The target was an arsenate reductase from Bacteroidota, or possibly one domain of it. Its binding site lay along a strand and the loop that follows, with neighbouring loops and part of a helix at the edges.

Target sequence: MITLLHNPACSKSSCAMDYSLQFPGLAIQTRWYVQDPLSKTELQELVQKLQLPAREIVRITEKDFIAQFGTETLDEETYLDILVQQPQFLQRPILIDGNTAFIGRPPELILDYLSAKAQA

Starting binder, a nanobody of 122 residues: QVQLQESGGGLVQAGGSLRLSCAASGRTSSIRVMGWFRQAPGKEREFVAAVNWRNGNTYNADSVKGRFTISRDNAKNTVSLQMNSLKPEDTAVYYCAAVSRSPDSDDYSSYWGQGTQVTVSS

Modelled complex:
Amino acid sequence: MITLLHNPACSKSSCAMDYSLQFPGLAIQTRWYVQDPLSKTELQELVQKLQLPAREIVRITEKDFIAQFGTETLDEETYLDILVQQPQFLQRPILIDGNTAFIGRPPELILDYLSAKAQA
Amino acid sequence: QVQLQESGGGLVQAGGSLRLSCAASGRTSSIRVMGWFRQAPGKEREFVAAVNWRNGNTYNADSVKGRFTISRDNAKNTVSLQMNSLKPEDTAVYYCAAVSRSPDSDDYSSYWGQGTQVTVSS
């Protein structure tokens, strides 16, 4: 089962699309991570699968983020607590496939991954 | 399994209002989010609005913010979309959607209605 973390309210090209219809042979589910936020446990598991610091899954350059939290590096735990309360700050898109995950930036990386998976 | 049934679509003049309704049936206890998408001819399906089933928070696309209001009806398994100040660009097939997840599963299931046409004439 492949999970795509996606915000359907985002129309920007960087947010990716719901690809489930383009790949009917793949078991793809979409998590609307703003409308159905990840729990702290889910975020901890995500960071482990990504093999990245928590800072890398937060949109730290966004104007609203900077206004609330500044530009200094915060604790790992603090980033996760922010994402529990304000899931709009989660970096997107993110693809999870079993015990692995990656950030699809640029979004074409998601499409490339799914295309290769469909051929296997 | 969840089944979704839309109602309330139709023809309305620009500036007018419509109220869409969506009733869910089946295994509704696992619903986490319900909402609305729309698709105009030749365009991709786009998000309109959603409500989180547990905390009641609502979410609107920027294009409808201030004009459309999503709400849960007194029935636990029904959502409504109040559409005010309608514009010709709101013309589309409107789809109800739901996301569910069992408490003991990592799997999410998406369910879609068959759609209801909304036509806004100029």

Numbering runs sequentially along each chain, without an antibody numbering scheme. Every structure and binding outcome here came from computation, and none was measured.

In the starting model, the target's W32 lay against binder residues V33, F37 and V99. The binder's CDR1 and CDR2 met the target loop from V34 to D36, while CDR3 reached the target's Q29, R31 and E42. Framework residues also touched the target's P8, A9 and M17. Each design was built on the best one so far, called the reference, and compared with it.

The first design, V33Y in CDR1, was predicted to weaken binding greatly. The binder's valine had nestled against the target's W32, Q35 and D36, and with tyrosine there the complex could not be modelled reliably. A phenol ring probably needed more room than this spot offered.

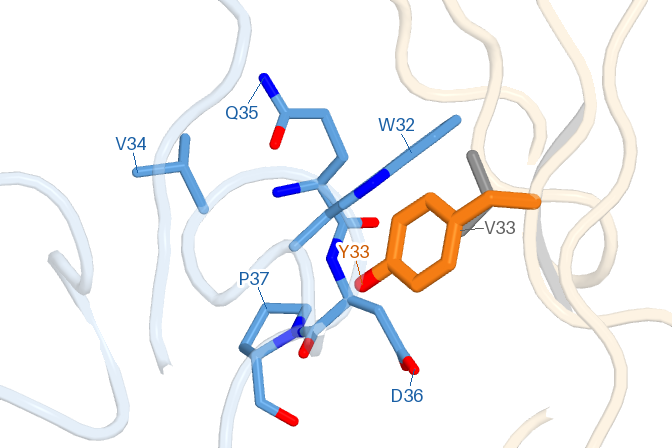
V33Y overlaid on the reference pose near target W32 and V34 to P37, with the old side chain gray, the new one orange and target residues blue. Throughout, dashed lines are the polar contacts of just the one model drawn; some don't hold up in repeat predictions, and the text doesn't count them.

With V33L, predicted affinity also decreased sharply, and no dependable binding pose emerged. Leucine is hydrophobic like valine, but it is longer and branches farther from the backbone. Hydrophobicity alone was evidently not enough beside the target's W32, Q35 and D36, which suggested that shape mattered.

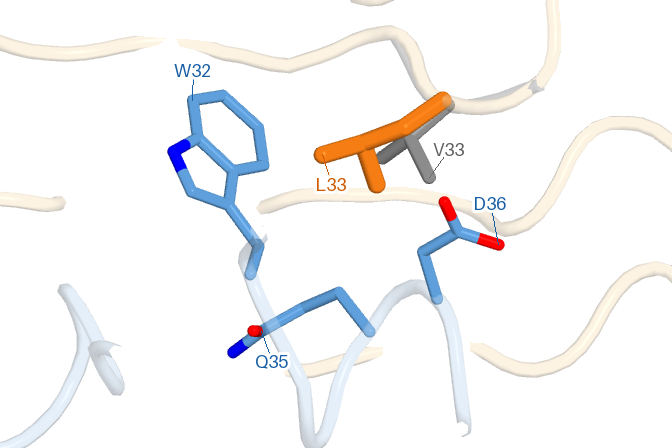
V33L overlaid on the reference pose beside target W32, Q35 and D36.

N52D, in CDR2, was expected to give a much weaker binder. The asparagine had hydrogen bonded to the backbone of the target's Q35, whereas the variant had no trustworthy pose. Aspartate is nearly the same size, but it cannot donate a hydrogen bond, and its negative charge may have been unwelcome near the target's D36.

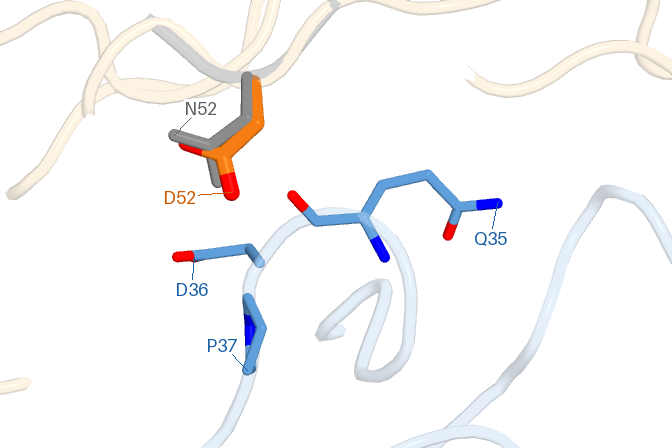
N52D placed on the reference pose, with target Q35, D36 and P37.

Pairing V99I+Y108D in CDR3 caused a large decrease in predicted affinity. The binder's V99 had touched the target's W32, while Y108 had rested against Q29 and R31 and hydrogen bonded to both. The new complex was too uncertain to interpret. Extra bulk at 99 or loss of the ring at 108 could have been responsible.

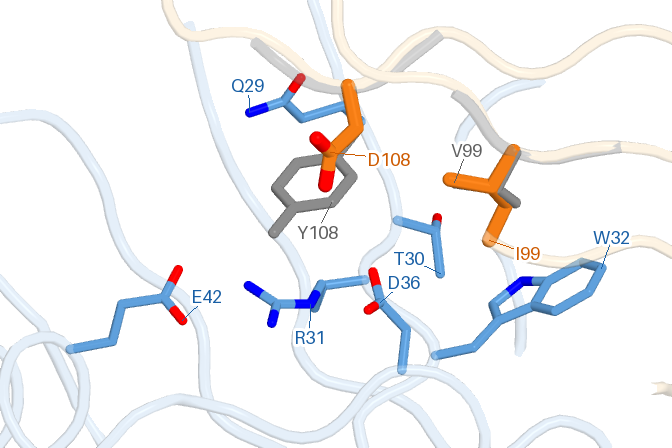
V99I+Y108D overlaid on the reference pose among target Q29 to W32, D36 and E42.

R101S, also in CDR3, was predicted to weaken binding severely and left the binder without a convincing placement. The arginine had formed a salt bridge with the target's E42, despite lying near the similarly charged R31. Serine has neither the reach nor the charge for that bridge, whose value apparently outweighed any repulsion.

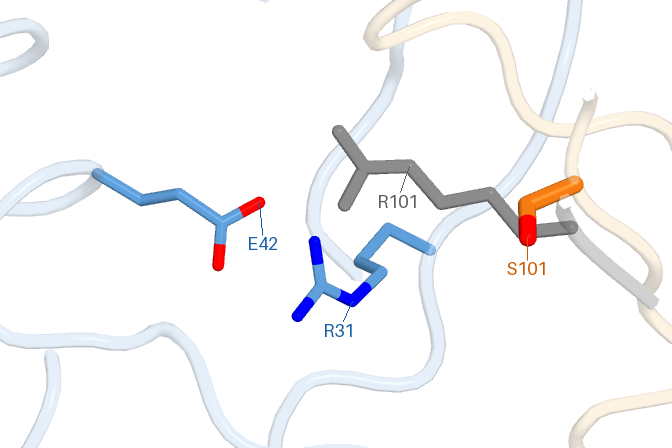
Position 101 in R101S, with target R31 and E42.

Y108F left predicted affinity essentially unchanged. Phenylalanine still lay against the target's Q29 and R31 and kept the backbone hydrogen bond to Q29, but the hydrogen bond to R31 disappeared along with the hydroxyl. At this stage the ring seemed to matter more than its polar tip. The starting design remained the reference.

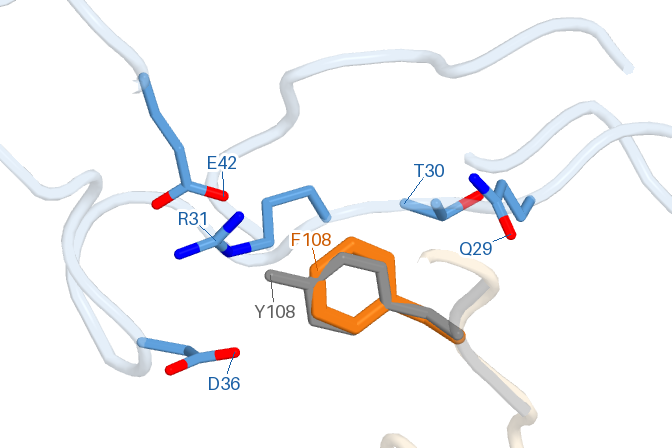
Y108F among target Q29, T30, R31, D36 and E42.

Predicted affinity increased with S110Q, near the end of CDR3. The serine had made no lasting contact with the target, while the longer glutamine reached W32 and lay against it. Covering more of that broad indole ring was a plausible source of the gain. This design became the reference.

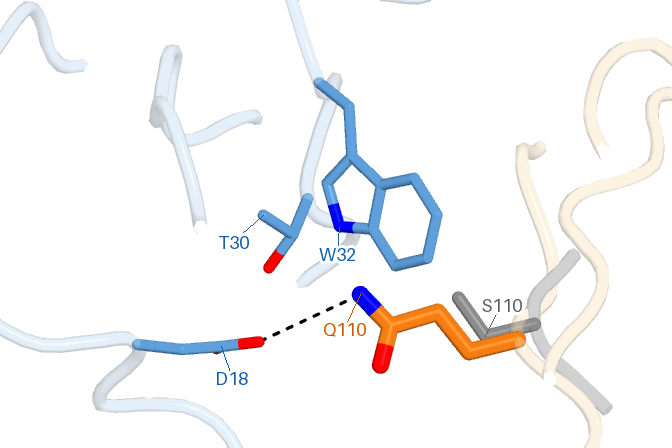
S110Q with target D18, T30 and W32.

V99Q, added next, was predicted to strengthen binding. Glutamine preserved valine's contact with the target's W32 and added hydrogen bonds to the backbone of T30 and W32. Exposed backbone groups along a strand are good partners for an amide, which probably explained why a polar residue suited this spot. Nearby, the binder's Y108 gained a hydrogen bond to the target's D36 and stopped leaning on Q29. The new reference carried S110Q+V99Q.

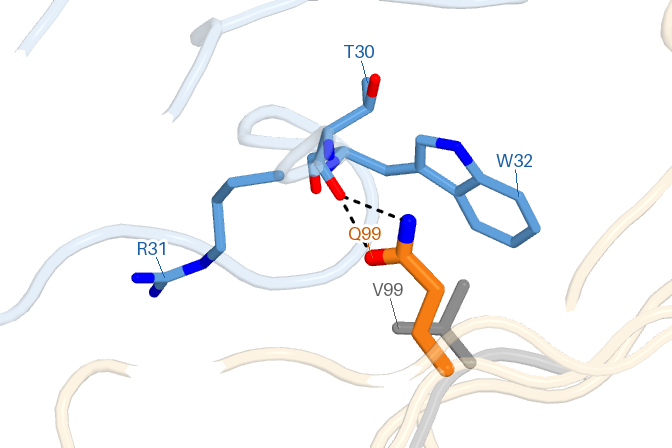
V99Q alongside target T30, R31 and W32.

The CDR2 change N57I made little difference to predicted affinity. Neither asparagine nor isoleucine held a steady contact with the target. Elsewhere, contacts seen in the starting model returned: the binder's Y59 hydrogen bonded to the backbone of the target's V34, and Y108 settled against Q29 again. The change was not adopted on its own.

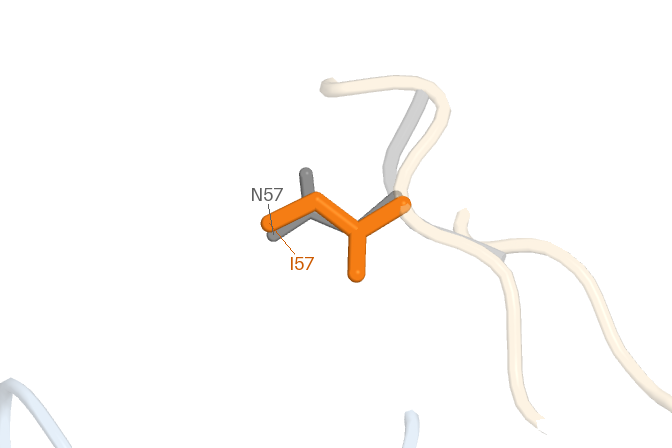
N57I, with no target residue close enough to be drawn.

The combination N57I+S105T was expected to be a stronger binder. Neither position consistently touched the target, before or after, and the Y59 and Y108 contacts that returned were the same as with N57I alone. The contacts therefore did not explain the gain. The comparison pointed to S105T in CDR3, perhaps acting through loop shape, though it may have needed I57 alongside it. Both changes joined the reference.

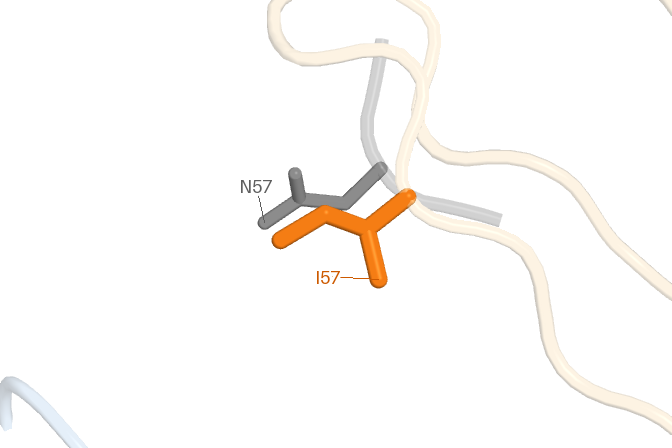
N57I in the N57I+S105T design, with no target residue near enough to show.

Y108K decreased predicted affinity. By now the tyrosine lay against the target's Q29, R31 and D36 and hydrogen bonded to each, and lysine maintained none of this. The binder's R101 picked up contact with R31, and S109 with Q29, without making up the difference. A flexible, positive side chain was probably a poor substitute for a flat ring next to a target arginine.

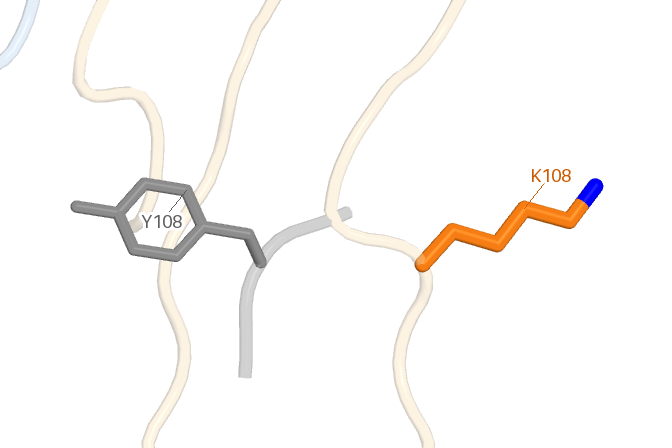
Y108K with the earlier binder overlaid on the new pose, and no target residue close enough to be drawn.

R32K+Y108H was predicted to weaken binding. In CDR1, the binder's R32 had formed a salt bridge with the target's D36, which lysine only grazed. Histidine at 108 still touched the target's Q29 but lost the hydrogen bonds and the contacts with R31 and D36. The binder's R101 now lay against R31 and formed a salt bridge with D36. Both changes gave up interactions, so neither could be singled out.

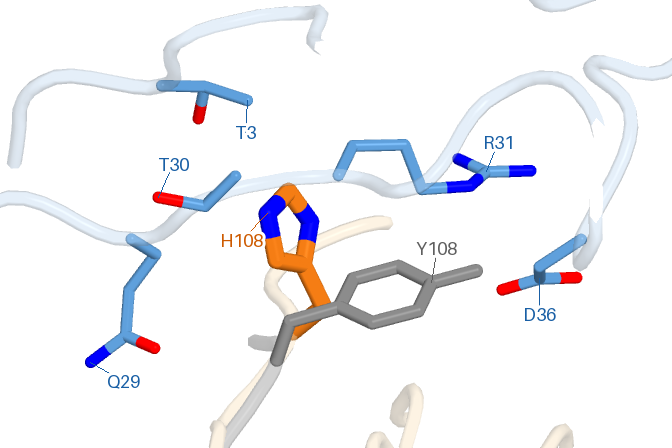
Y108H in the R32K+Y108H design, with target T3, Q29, T30, R31 and D36.

V33F brought a steep drop in predicted affinity, with no credible pose to replace valine's fit against the target's W32, Q35 and D36. Phenylalanine lacks tyrosine's hydroxyl, so that group alone could not account for the earlier result. Crowding was the simplest explanation for tyrosine, leucine and phenylalanine alike.

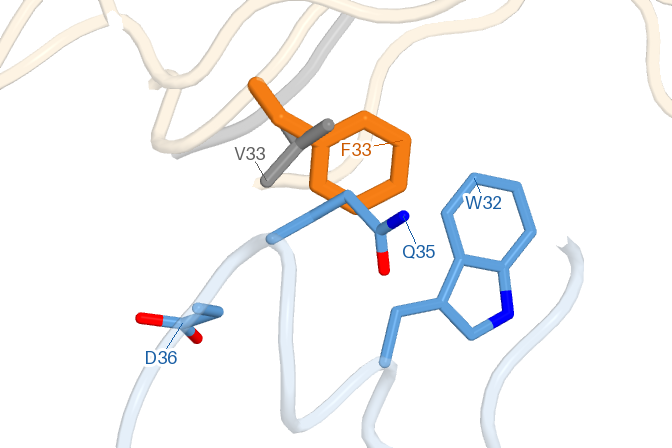
Position 33 in V33F, beside target W32, Q35 and D36.

The design with R32M+N52L was expected to be a far weaker binder, and its position on the target was unresolved. Methionine could not reproduce the binder's salt bridge to D36, nor leucine the side-chain hydrogen bond to the Q35 backbone. This target loop appeared to favor polar partners, although the two losses could not be separated.

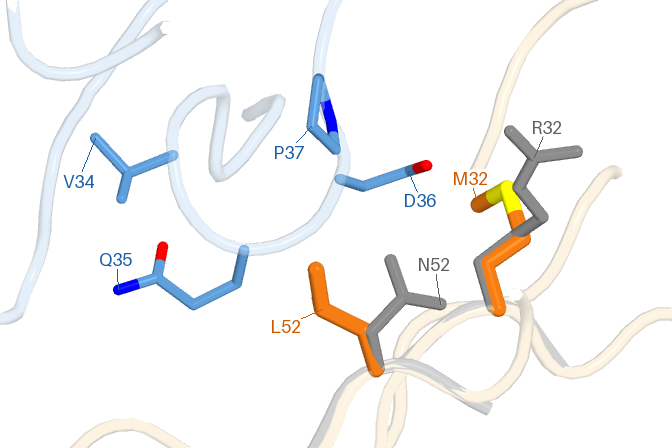
R32M+N52L overlaid on the reference pose near target V34, Q35, D36 and P37.

For N55R+Q110S, predicted affinity stayed about level. The new arginine in CDR2 brushed the target's P37, where asparagine had made no steady contact, and the return to serine at 110 gave up contact with W32. Either the arginine offset that loss or Q110 mattered less in this background. The reference kept N55 and Q110.

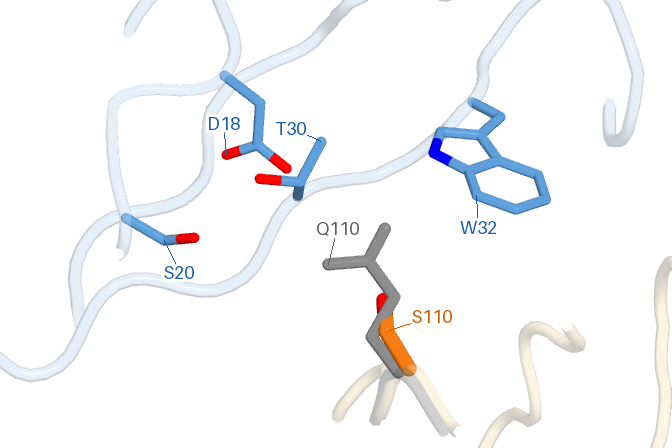
Q110S in the N55R+Q110S design, with target D18, S20, T30 and W32.

A97S+R101N, both in CDR3, was predicted to weaken binding greatly. Serine at 97 made fuller contact with the target's W32 than alanine had. However, asparagine at 101 lost the E42 salt bridge and held no other contact, and the binder's Y108 no longer rested on Q29. Given the R101S result, losing arginine was the likelier cause, though A97S was never tested alone.

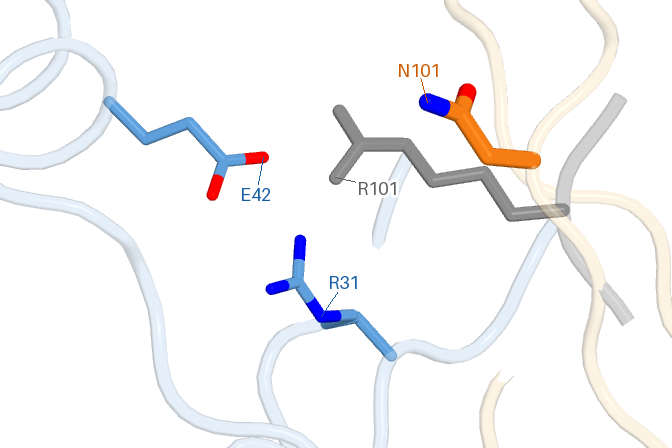
R101N in the A97S+R101N design, with target R31 and E42.

With V33T+Q110W, predicted affinity decreased markedly and no reliable complex was obtained. Both original binder residues had touched the target's W32. Threonine matches valine's shape but swaps a methyl for a hydroxyl, while tryptophan is much bulkier than glutamine. Polarity at 33, crowding at 110, or both could have disturbed the fit.

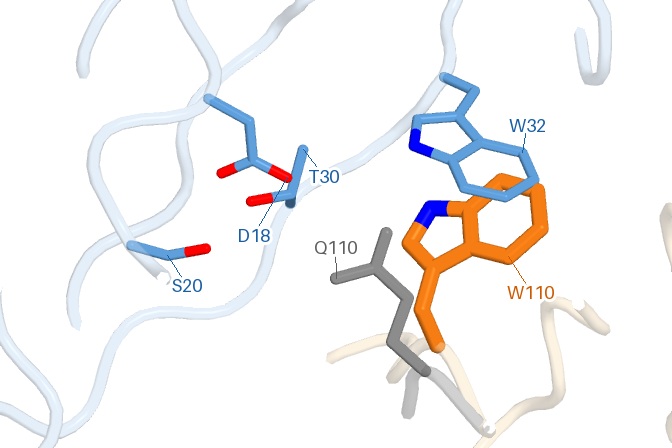
Q110W from the V33T+Q110W design, overlaid on the reference pose near target D18, S20, T30 and W32.

The best design overall carried N57I+V99Q+S105T+S110Q. It was expected to be a much stronger binder than the starting nanobody, although its modelled interface was only moderately confident.

Final sequence: QVQLQESGGGLVQAGGSLRLSCAASGRTSSIRVMGWFRQAPGKEREFVAAVNWRNGITYNADSVKGRFTISRDNAKNTVSLQMNSLKPEDTAVYYCAAQSRSPDTDDYSQYWGQGTQVTVSS

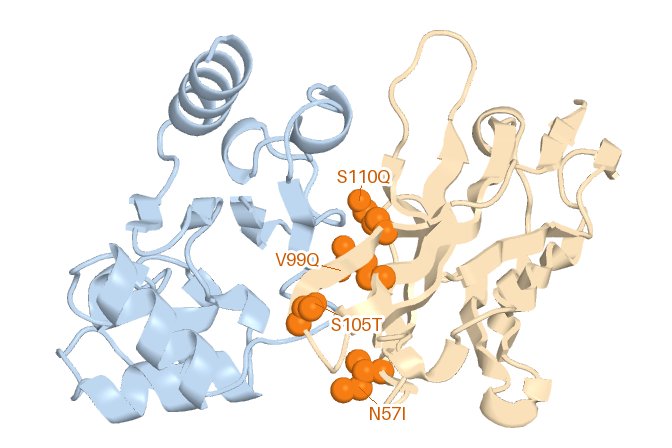
The final complex, with the target pale blue, the binder pale orange and the side chains that differ from the start as orange spheres.

The predictions favored a binder that fitted closely around the target's W32 and offered polar partners on either side. That meant a compact valine at binder position 33 and a glutamine at 99 to touch the indole while hydrogen bonding to the strand backbone. Glutamine at 110 added contact with W32, though it may not have been essential. Framework residues F37, E44 and F47 stayed in the interface but were never varied.

Around that centre, the models favored arginine at 101 for the target's E42, asparagine at 52 for the Q35 backbone, and an aromatic ring at 108 against Q29 and R31. Arginine at 32 also looked worth keeping for D36, although it was only changed in pairs. Y59 supported the same target loop, and I57 with T105 helped without direct contact. The changes to avoid, on these predictions, were larger side chains at 33, an acid at 52, short neutral residues at 101 and lysine in place of the ring at 108.